# Mutating a nanobody against a DUF192 protein

The target was a DUF192 domain-containing protein from Alphaproteobacteria, possibly just one domain of it. Its site centred on the stretch from Gly59 to Asn66, flanked by Asp93 to Asp100 and by a patch including Arg34, Phe52, Phe54 and Glu108. Nothing was measured: all structures and binding effects were computed.

Target sequence: MPLAACSDDSRLVVNSASGAHAFTVEVVDTPETRAQGLMYVMELAPDAGMLFDFKEERGVSFWMRNTFIPLDMIFITADGVVKNVHVNARPHDTTSIPSDGPVQYVLEIPGGRSVELGIEAGDMVEHARIAPAQ

Starting nanobody: QVQLVESGGGLVQAGGSLRLSCAASGSISDISQSGWYRQAPGKQRELVAVIEDGDKTQYADSVEGRSTISSDNAKNTVYLQLSSLKPEDTAVYYCNAVRYLGESSKVGESYWGQGTQVTVSS

Here is the predicted structure of the unmutated complex.
Amino acid sequence: MPLAACSDDSRLVVNSASGAHAFTVEVVDTPETRAQGLMYVMELAPDAGMLFDFKEERGVSFWMRNTFIPLDMIFITADGVVKNVHVNARPHDTTSIPSDGPVQYVLEIPGGRSVELGIEAGDMVEHARIAPAQ
Amino acid sequence: QVQLVESGGGLVQAGGSLRLSCAASGSISDISQSGWYRQAPGKQRELVAVIEDGDKTQYADSVEGRSTISSDNAKNTVYLQLSSLKPEDTAVYYCNAVRYLGESSKVGESYWGQGTQVTVSS
Repeated sequence: MPLAACSDDSRLVVNSASGAHAFTVEVVDTPETRAQGLMYVMELAPDAGMLFDFKEERGVSFWMRNTFIPLDMIFITADGVVKNVHVNARPHDTTSIPSDGPVQYVLEIPGGRSVELGIEAGDMVEHARIAPAQ
Repeated sequence: QVQLVESGGGLVQAGGSLRLSCAASGSISDISQSGWYRQAPGKQRELVAVIEDGDKTQYADSVEGRSTISSDNAKNTVYLQLSSLKPEDTAVYYCNAVRYLGESSKVGESYWGQGTQVTVSS
């Protein structure tokens, strides 16, 4: 069981006007793991999330097929800027939720958490995989 | 690879109507959802209408009752009919198309047009 936690790939921080907000994330970065995402998951702790890494910027879309809990979807550029946020995606809803243009990462967290914490477009995301602008 | 080209925007007086068109080309046989979004200056892009599988539609509350989304598969074109236009409908309108990479996939490919300006004068 590799414990690569010393690089802390599980820790993500969103820096907002309201403060710094830490999450413990599982990273998914293969076509197969991204396709599954948080499908079939029955609960997610308030500070837990899943970070999707598409390895390059592209237009992406998500839906809530086979997804049993409400989620917020935070779309993030390659340099760690929040592009747009979709609040409270409804379980089982197959209506498409697109990024507002090219992004490399998506962070899924429990539905409503982004509003509770004041996470908005333009906020900066820190994570071991995300190289900041400049 | 999908290209979307919007047309039909322009200047219209309040109370008027417009029909926006979104012509799709490229690898379009498996597009599962199409829609229209709009973005006013300084605001985030917002949903206007979406059509799934050619018959399931959903509308934003702000345009419900005064908009119709439809598709013409022979022309690979999606339409948005807007009526009873108000100054607050002024925005760039964007066409969106989505392809999911498998029926059990949470993630799909998303494509956008360049946008067409709609300006509603009072």

Numbering runs sequentially along each chain, not by an antibody scheme. Residues belong to the nanobody unless labelled as the target's, and mutated positions from 96 to 110 lay in CDR3. Each mutant was built on and compared with the incumbent, the best design so far.

## Tyr100→Met + Ser104→Lys + Ser105→Val + Ser110→Phe

This mutant gave a large predicted loss and could not be placed reliably on the target. It gave up Tyr100's contacts with target Ser61, Phe62 and Trp63, and put a bulky ring where Ser110 had nestled against target Gly59 and Val60. Either could have mattered.

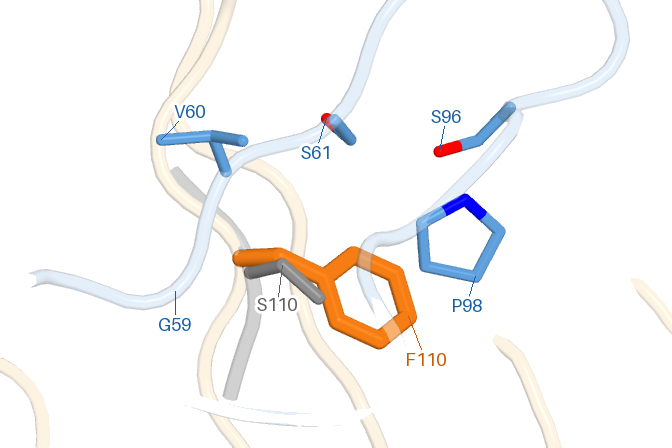
Ser110→Phe near target Gly59, Val60 and Ser61, with the old side chain gray, the new one orange and target residues blue. The close-ups each come from a single predicted structure, whose polar contacts are dashed; a bond that most other predictions lack is treated as absent in the text.

## Val50→Lys + Asn96→Arg

The pair was predicted to be strongly deleterious, and its binding geometry was uncertain. Val50 in CDR2 had only grazed target Thr95, and Asn96 target Pro98. Long, charged replacements may have been hard to accommodate there.

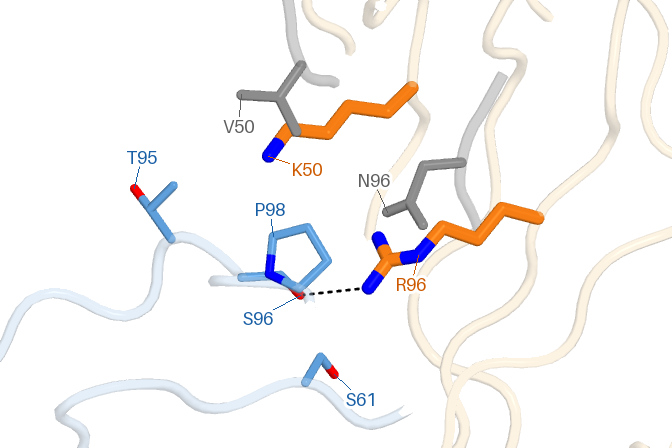
Asn96→Arg and Val50→Lys near target Thr95, Ser96 and Pro98.

## Val50→Ile + Tyr100→Ile + Ser105→Ile + Gly108→Val

The mutant was predicted to bind far worse, with no dependable model of the complex. The backbones of Ser105 and Gly108 had hydrogen-bonded to target Trp63 and Ser61. Branched side chains may have crowded this pairing, though Tyr100's ring was also gone.

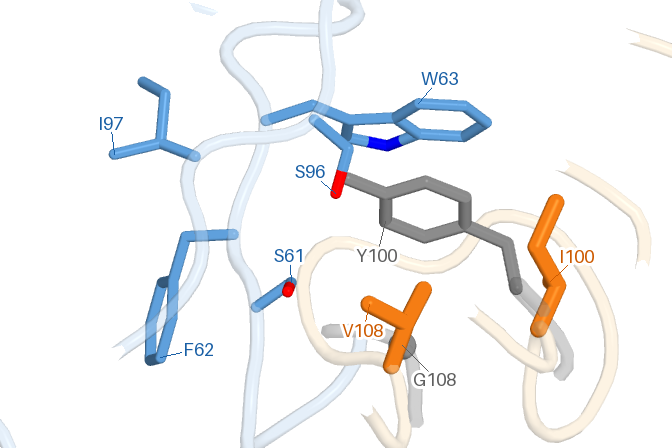
Tyr100→Ile and Gly108→Val beside target Ser61, Phe62 and Trp63.

## Val98→Leu + Tyr100→Glu

These mutations brought a predicted loss. Leu98 merely brushed target Ser61, where valine had rested. Glu100 touched target Trp63 but lost tyrosine's contacts with target Ser61 and Phe62, suggesting that a flexible acid was a poor substitute for a ring.

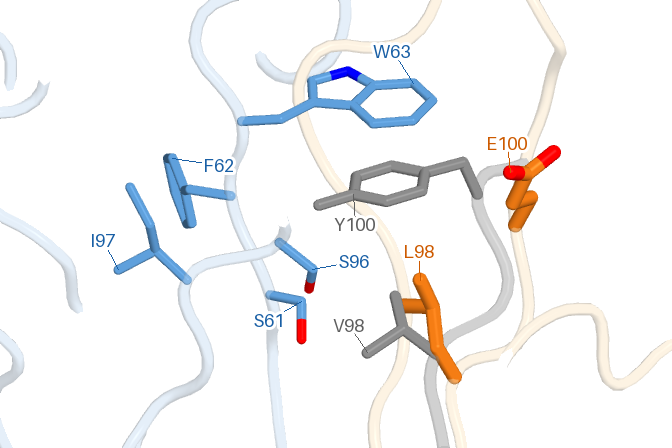
Tyr100→Glu and Val98→Leu near target Ser61, Phe62 and Trp63.

## Ser104→Asn + Ser110→Gln

This mutant was expected to be a weaker binder. Asn104 gained a hydrogen bond to target Asn66, and Gln110 bonded to target Val60 and Ser99. However, position 110 lost its backbone pairing with target Gly59, and Tyr100 its bond to target Ser61. The new bonds apparently did not compensate.

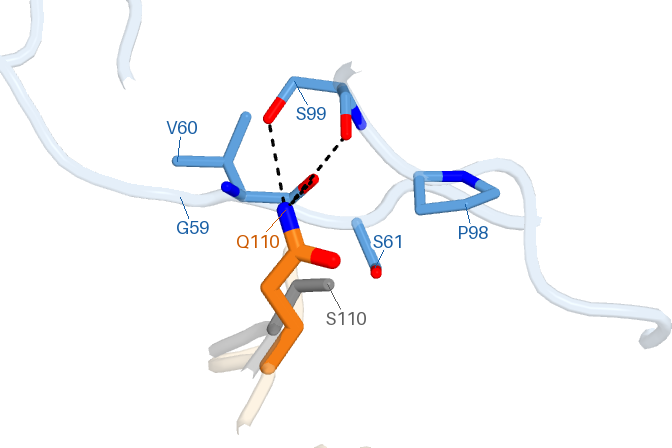
Ser110→Gln among target Gly59, Val60 and Ser99.

## Gln33→Met + Glu52→Val + Asn96→Ser + Tyr100→Gly

A large predicted loss followed. In CDR1, Met33 touched target Trp63 and Ser96 but could not reproduce glutamine's hydrogen bonds to the backbone of target Thr94 and Ser96. Gly100 made no lasting contact, nor did Ser96 or CDR2's Val52, which replaced marginal contacts.

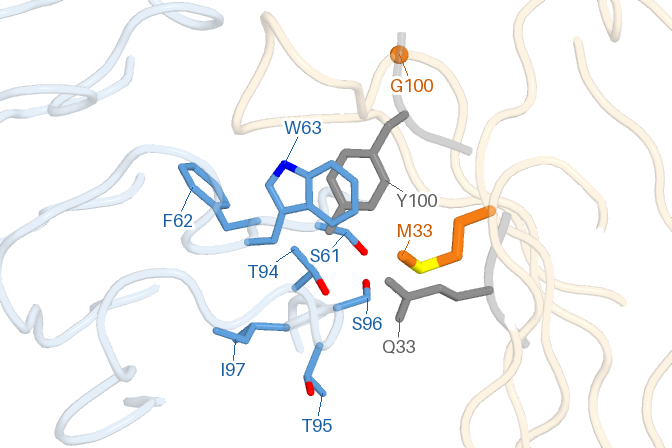
Gln33→Met and Tyr100→Gly near target Trp63, Thr94 and Ser96.

## Ser105→Met + Gly108→Ser

This combination was predicted to bind much worse. Both positions kept their backbone bonds, and Met105 reached target Ala35. Elsewhere, Tyr100 lost its hydrogen bonds to target Ser61 and Phe62, and Gln33 its bond to target Thr94. The added bulk may have shifted the loop.

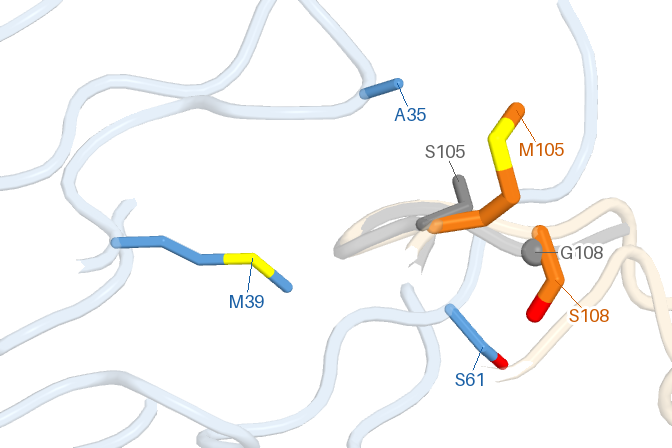
Ser105→Met and Gly108→Ser near target Ala35, Met39 and Ser61.

## Gln58→Ser + Val98→Tyr

The changes were predicted to be deleterious. In CDR2, the shorter Ser58 lost glutamine's hydrogen bond to target Thr95. Tyr98 touched target Ser96 as well as Ser61, but nearby Tyr100 lost its hydrogen bonds, perhaps through crowding.

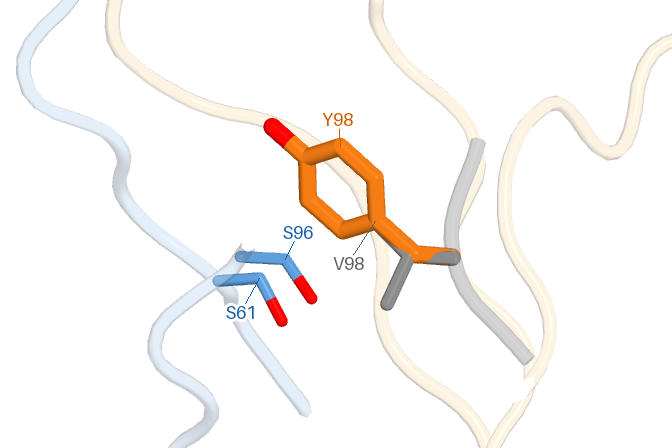
Val98→Tyr beside target Ser61 and Ser96.

## Gln33→Asp + Val107→Glu

A much weaker binder was expected from this pair. Val107 had lain against target Arg34, Phe52, Phe54 and Phe62. Glu107 formed salt bridges with target Arg34 and Arg58 but lost target Phe52, and placing a charge among aromatic rings was probably costly. Asp33 also lacked glutamine's bonds to the target backbone.

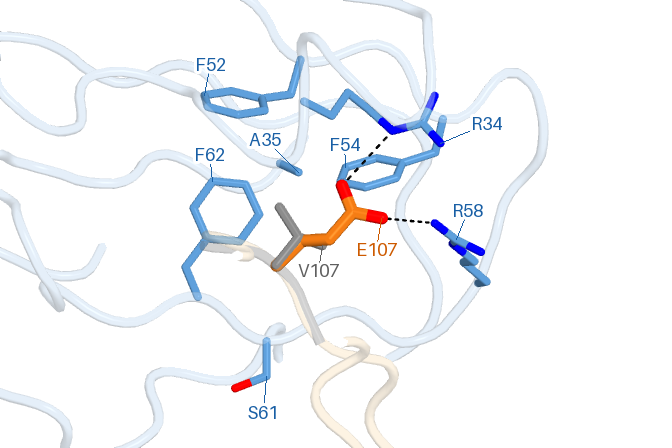
Val107→Glu among target Arg34, Phe52, Phe54, Arg58 and Phe62.

## Tyr100→Asp + Ser104→Thr + Ser105→Val + Gly108→Glu

The predicted loss was large. Asp100 retained none of tyrosine's contacts, while Thr104 stayed peripheral. Val105 reached target Ala35 and Glu108 hydrogen-bonded to target Ser96, but these additions seemingly could not offset the missing ring and looser contacts at Gln33 and Val107.

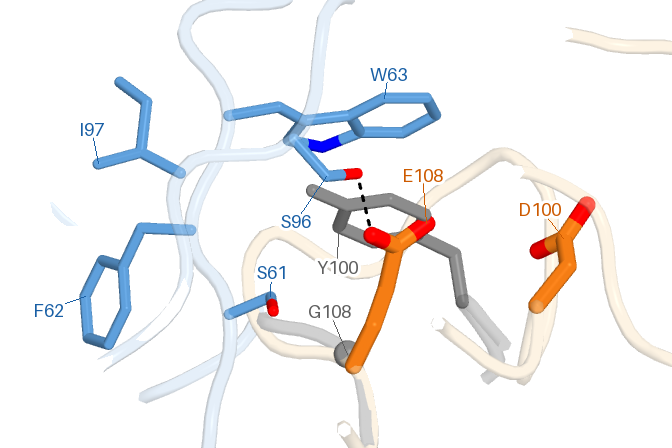
Gly108→Glu and Tyr100→Asp near target Ser61, Trp63 and Ser96.

## Glu103→Tyr + Glu109→Ile

This mutant was predicted to bind worse. Tyr103 kept the backbone bond to target Arg65 and added side-chain contact, while Ile109 only skimmed target Arg58 and Gly59. Tyr100 lost its bond to target Ser61, but the contacts offered no clear explanation. Removing acids near target arginines may have contributed.

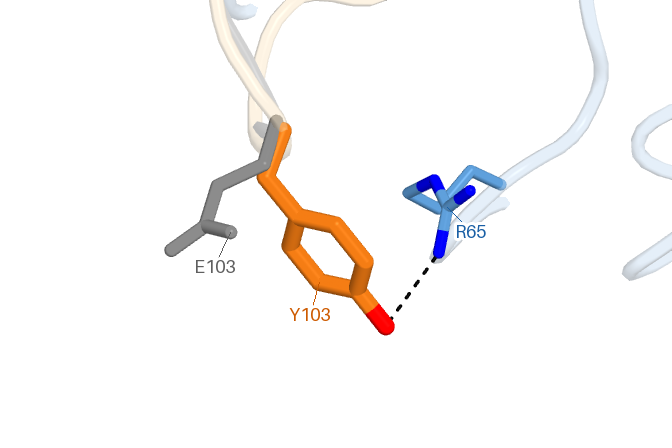
Glu103→Tyr beside target Arg65.

## Glu103→Pro + Lys106→His

The pair was predicted to be about neutral. His106 preserved lysine's backbone bonds to target Ala35 and Trp63, traded the salt bridge with target Glu108 for a hydrogen bond, and reached target Gly37 and Met39. Pro103 lost contact with target Arg65, and Gln33 lost its bonds to the target backbone. Gains and losses may have cancelled, and the starting design remained the incumbent.

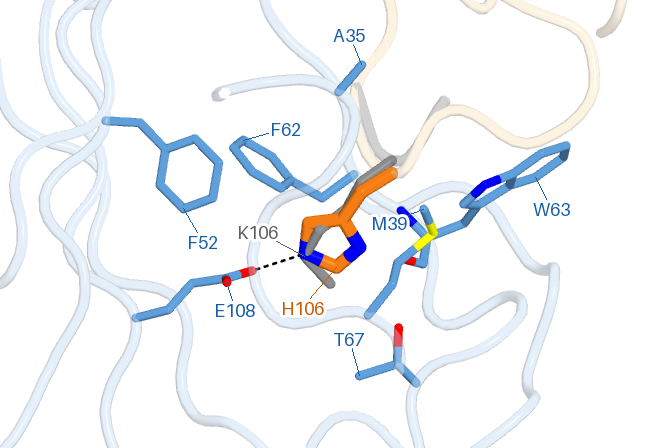
Lys106→His among target Ala35, Met39, Phe52, Phe62 and Glu108.

## Tyr100→Phe + Ser104→Tyr

These mutations produced a predicted gain, and the mutant became the incumbent. Phe100 gave up tyrosine's hydrogen bonds but stayed against target Ser61, Phe62 and Trp63 and added target Ser96. This suggested that the ring mattered more than the hydroxyl. Tyr104 only brushed target Ala35, Met39, Tyr40 and Asn66, though its contribution was not isolated.

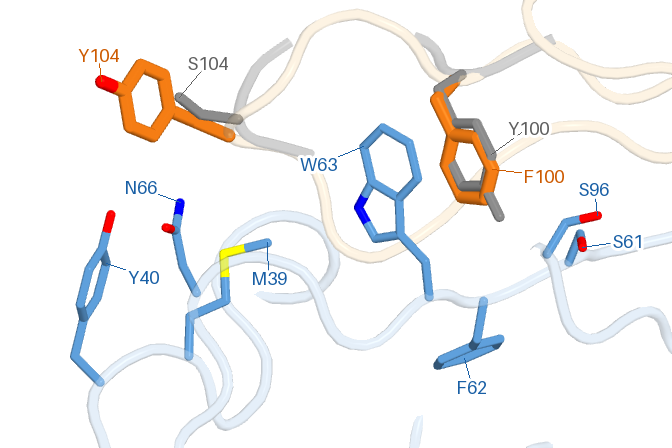
Tyr100→Phe and Ser104→Tyr near target Met39, Tyr40, Phe62 and Trp63.

## Gln58→Lys + Glu103→Asp + Lys106→His + Ser110→Ala

This set was predicted to be beneficial and was carried forward with Phe100 and Tyr104. Lys58 kept the hydrogen bond to target Thr95 and added a salt bridge to target Asp93. Asp103 formed a salt bridge with target Arg65, which glutamate had only touched in the incumbent.

His106 added contact with target Met39 and Phe52, and little Ala110 preserved the backbone pairing with target Gly59. Better charge matching was a plausible cause, but no single mutation could be credited.

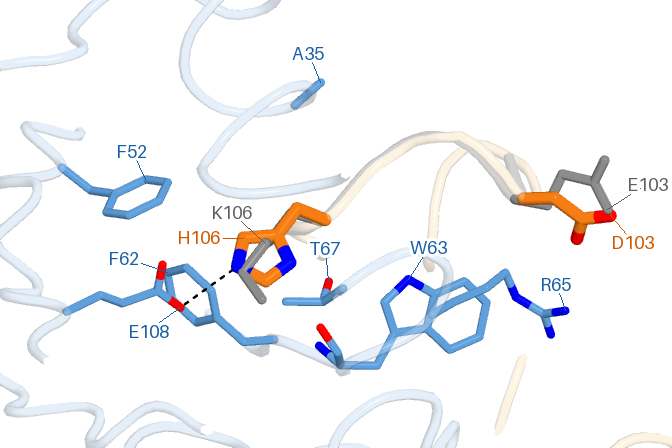
Lys106→His and Glu103→Asp near target Phe52, Arg65 and Glu108.

## Asp55→Gly + Leu101→Pro

The mutant was expected to be a stronger binder and became the new incumbent. Neither position 55 in CDR2 nor position 101 touched the target consistently, before or after, so contacts did not explain the result. Glycine might have eased a turn, and proline might have stiffened CDR3.

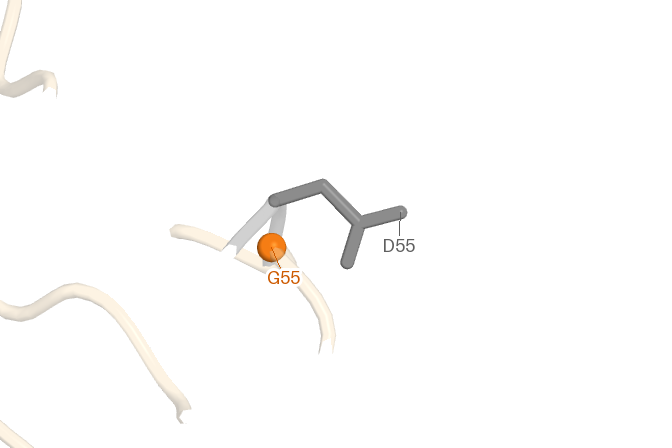
Asp55→Gly, with no target residue close enough to be drawn.

## Lys58→Arg + Val98→Pro + Phe100→Tyr + Asp103→Glu

This mutant was predicted to bind far worse. Arg58 lost the salt bridge to target Asp93, and Glu103 the one to target Arg65, so charge alone seemed insufficient without suitable geometry. Pro98 lost contact with target Ser61 and may have distorted the backbone. Tyr100 regained hydrogen bonds without rescuing the combination.

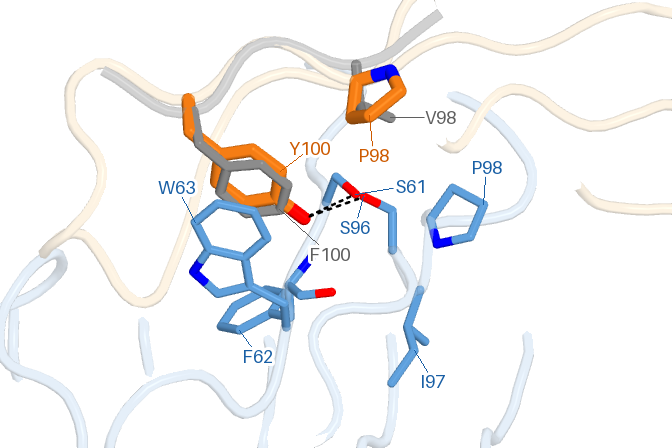
Phe100→Tyr and Val98→Pro near target Ser61, Phe62, Trp63 and Ser96.

## The resulting design

The best design carried Asp55→Gly + Gln58→Lys + Tyr100→Phe + Leu101→Pro + Glu103→Asp + Ser104→Tyr + Lys106→His + Ser110→Ala. It was predicted to bind far better than the start, with a confidently modelled interface.

Final sequence: QVQLVESGGGLVQAGGSLRLSCAASGSISDISQSGWYRQAPGKQRELVAVIEDGGKTKYADSVEGRSTISSDNAKNTVYLQLSSLKPEDTAVYYCNAVRFPGDYSHVGEAYWGQGTQVTVSS

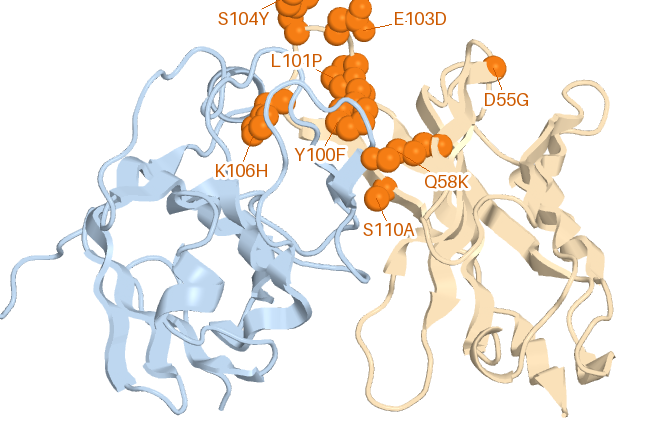
The final complex, with the target pale blue, the nanobody pale orange and side chains that differ from the start as orange spheres.

## What this target wants from a binder

The predictions favored a CDR3 whose backbone bonded to target Gly59, Ser61 and Trp63, with small residues at 105, 108 and 110. They favored an aromatic ring at 100, valine at 98, and a compact nonpolar residue at 107 against the target's phenylalanines. At 106, histidine or lysine could engage target Glu108.

Around this core, the best model placed Lys58 by target Asp93, Asp103 by target Arg65, and Gln33 against the backbone of target Thr94 and Ser96. Framework Tyr37 and Trp112 rested on target Pro98, but were never varied.

Predicted losses accompanied nonaromatic residues at 100, larger residues at 105, 108 or 110, an acid at 107, and positive charges at 50 and 96. Because mutations always came in groups, these cautions remained inferences. Overall, the predictions favored preserving the close backbone fit over adding polar contacts at its expense.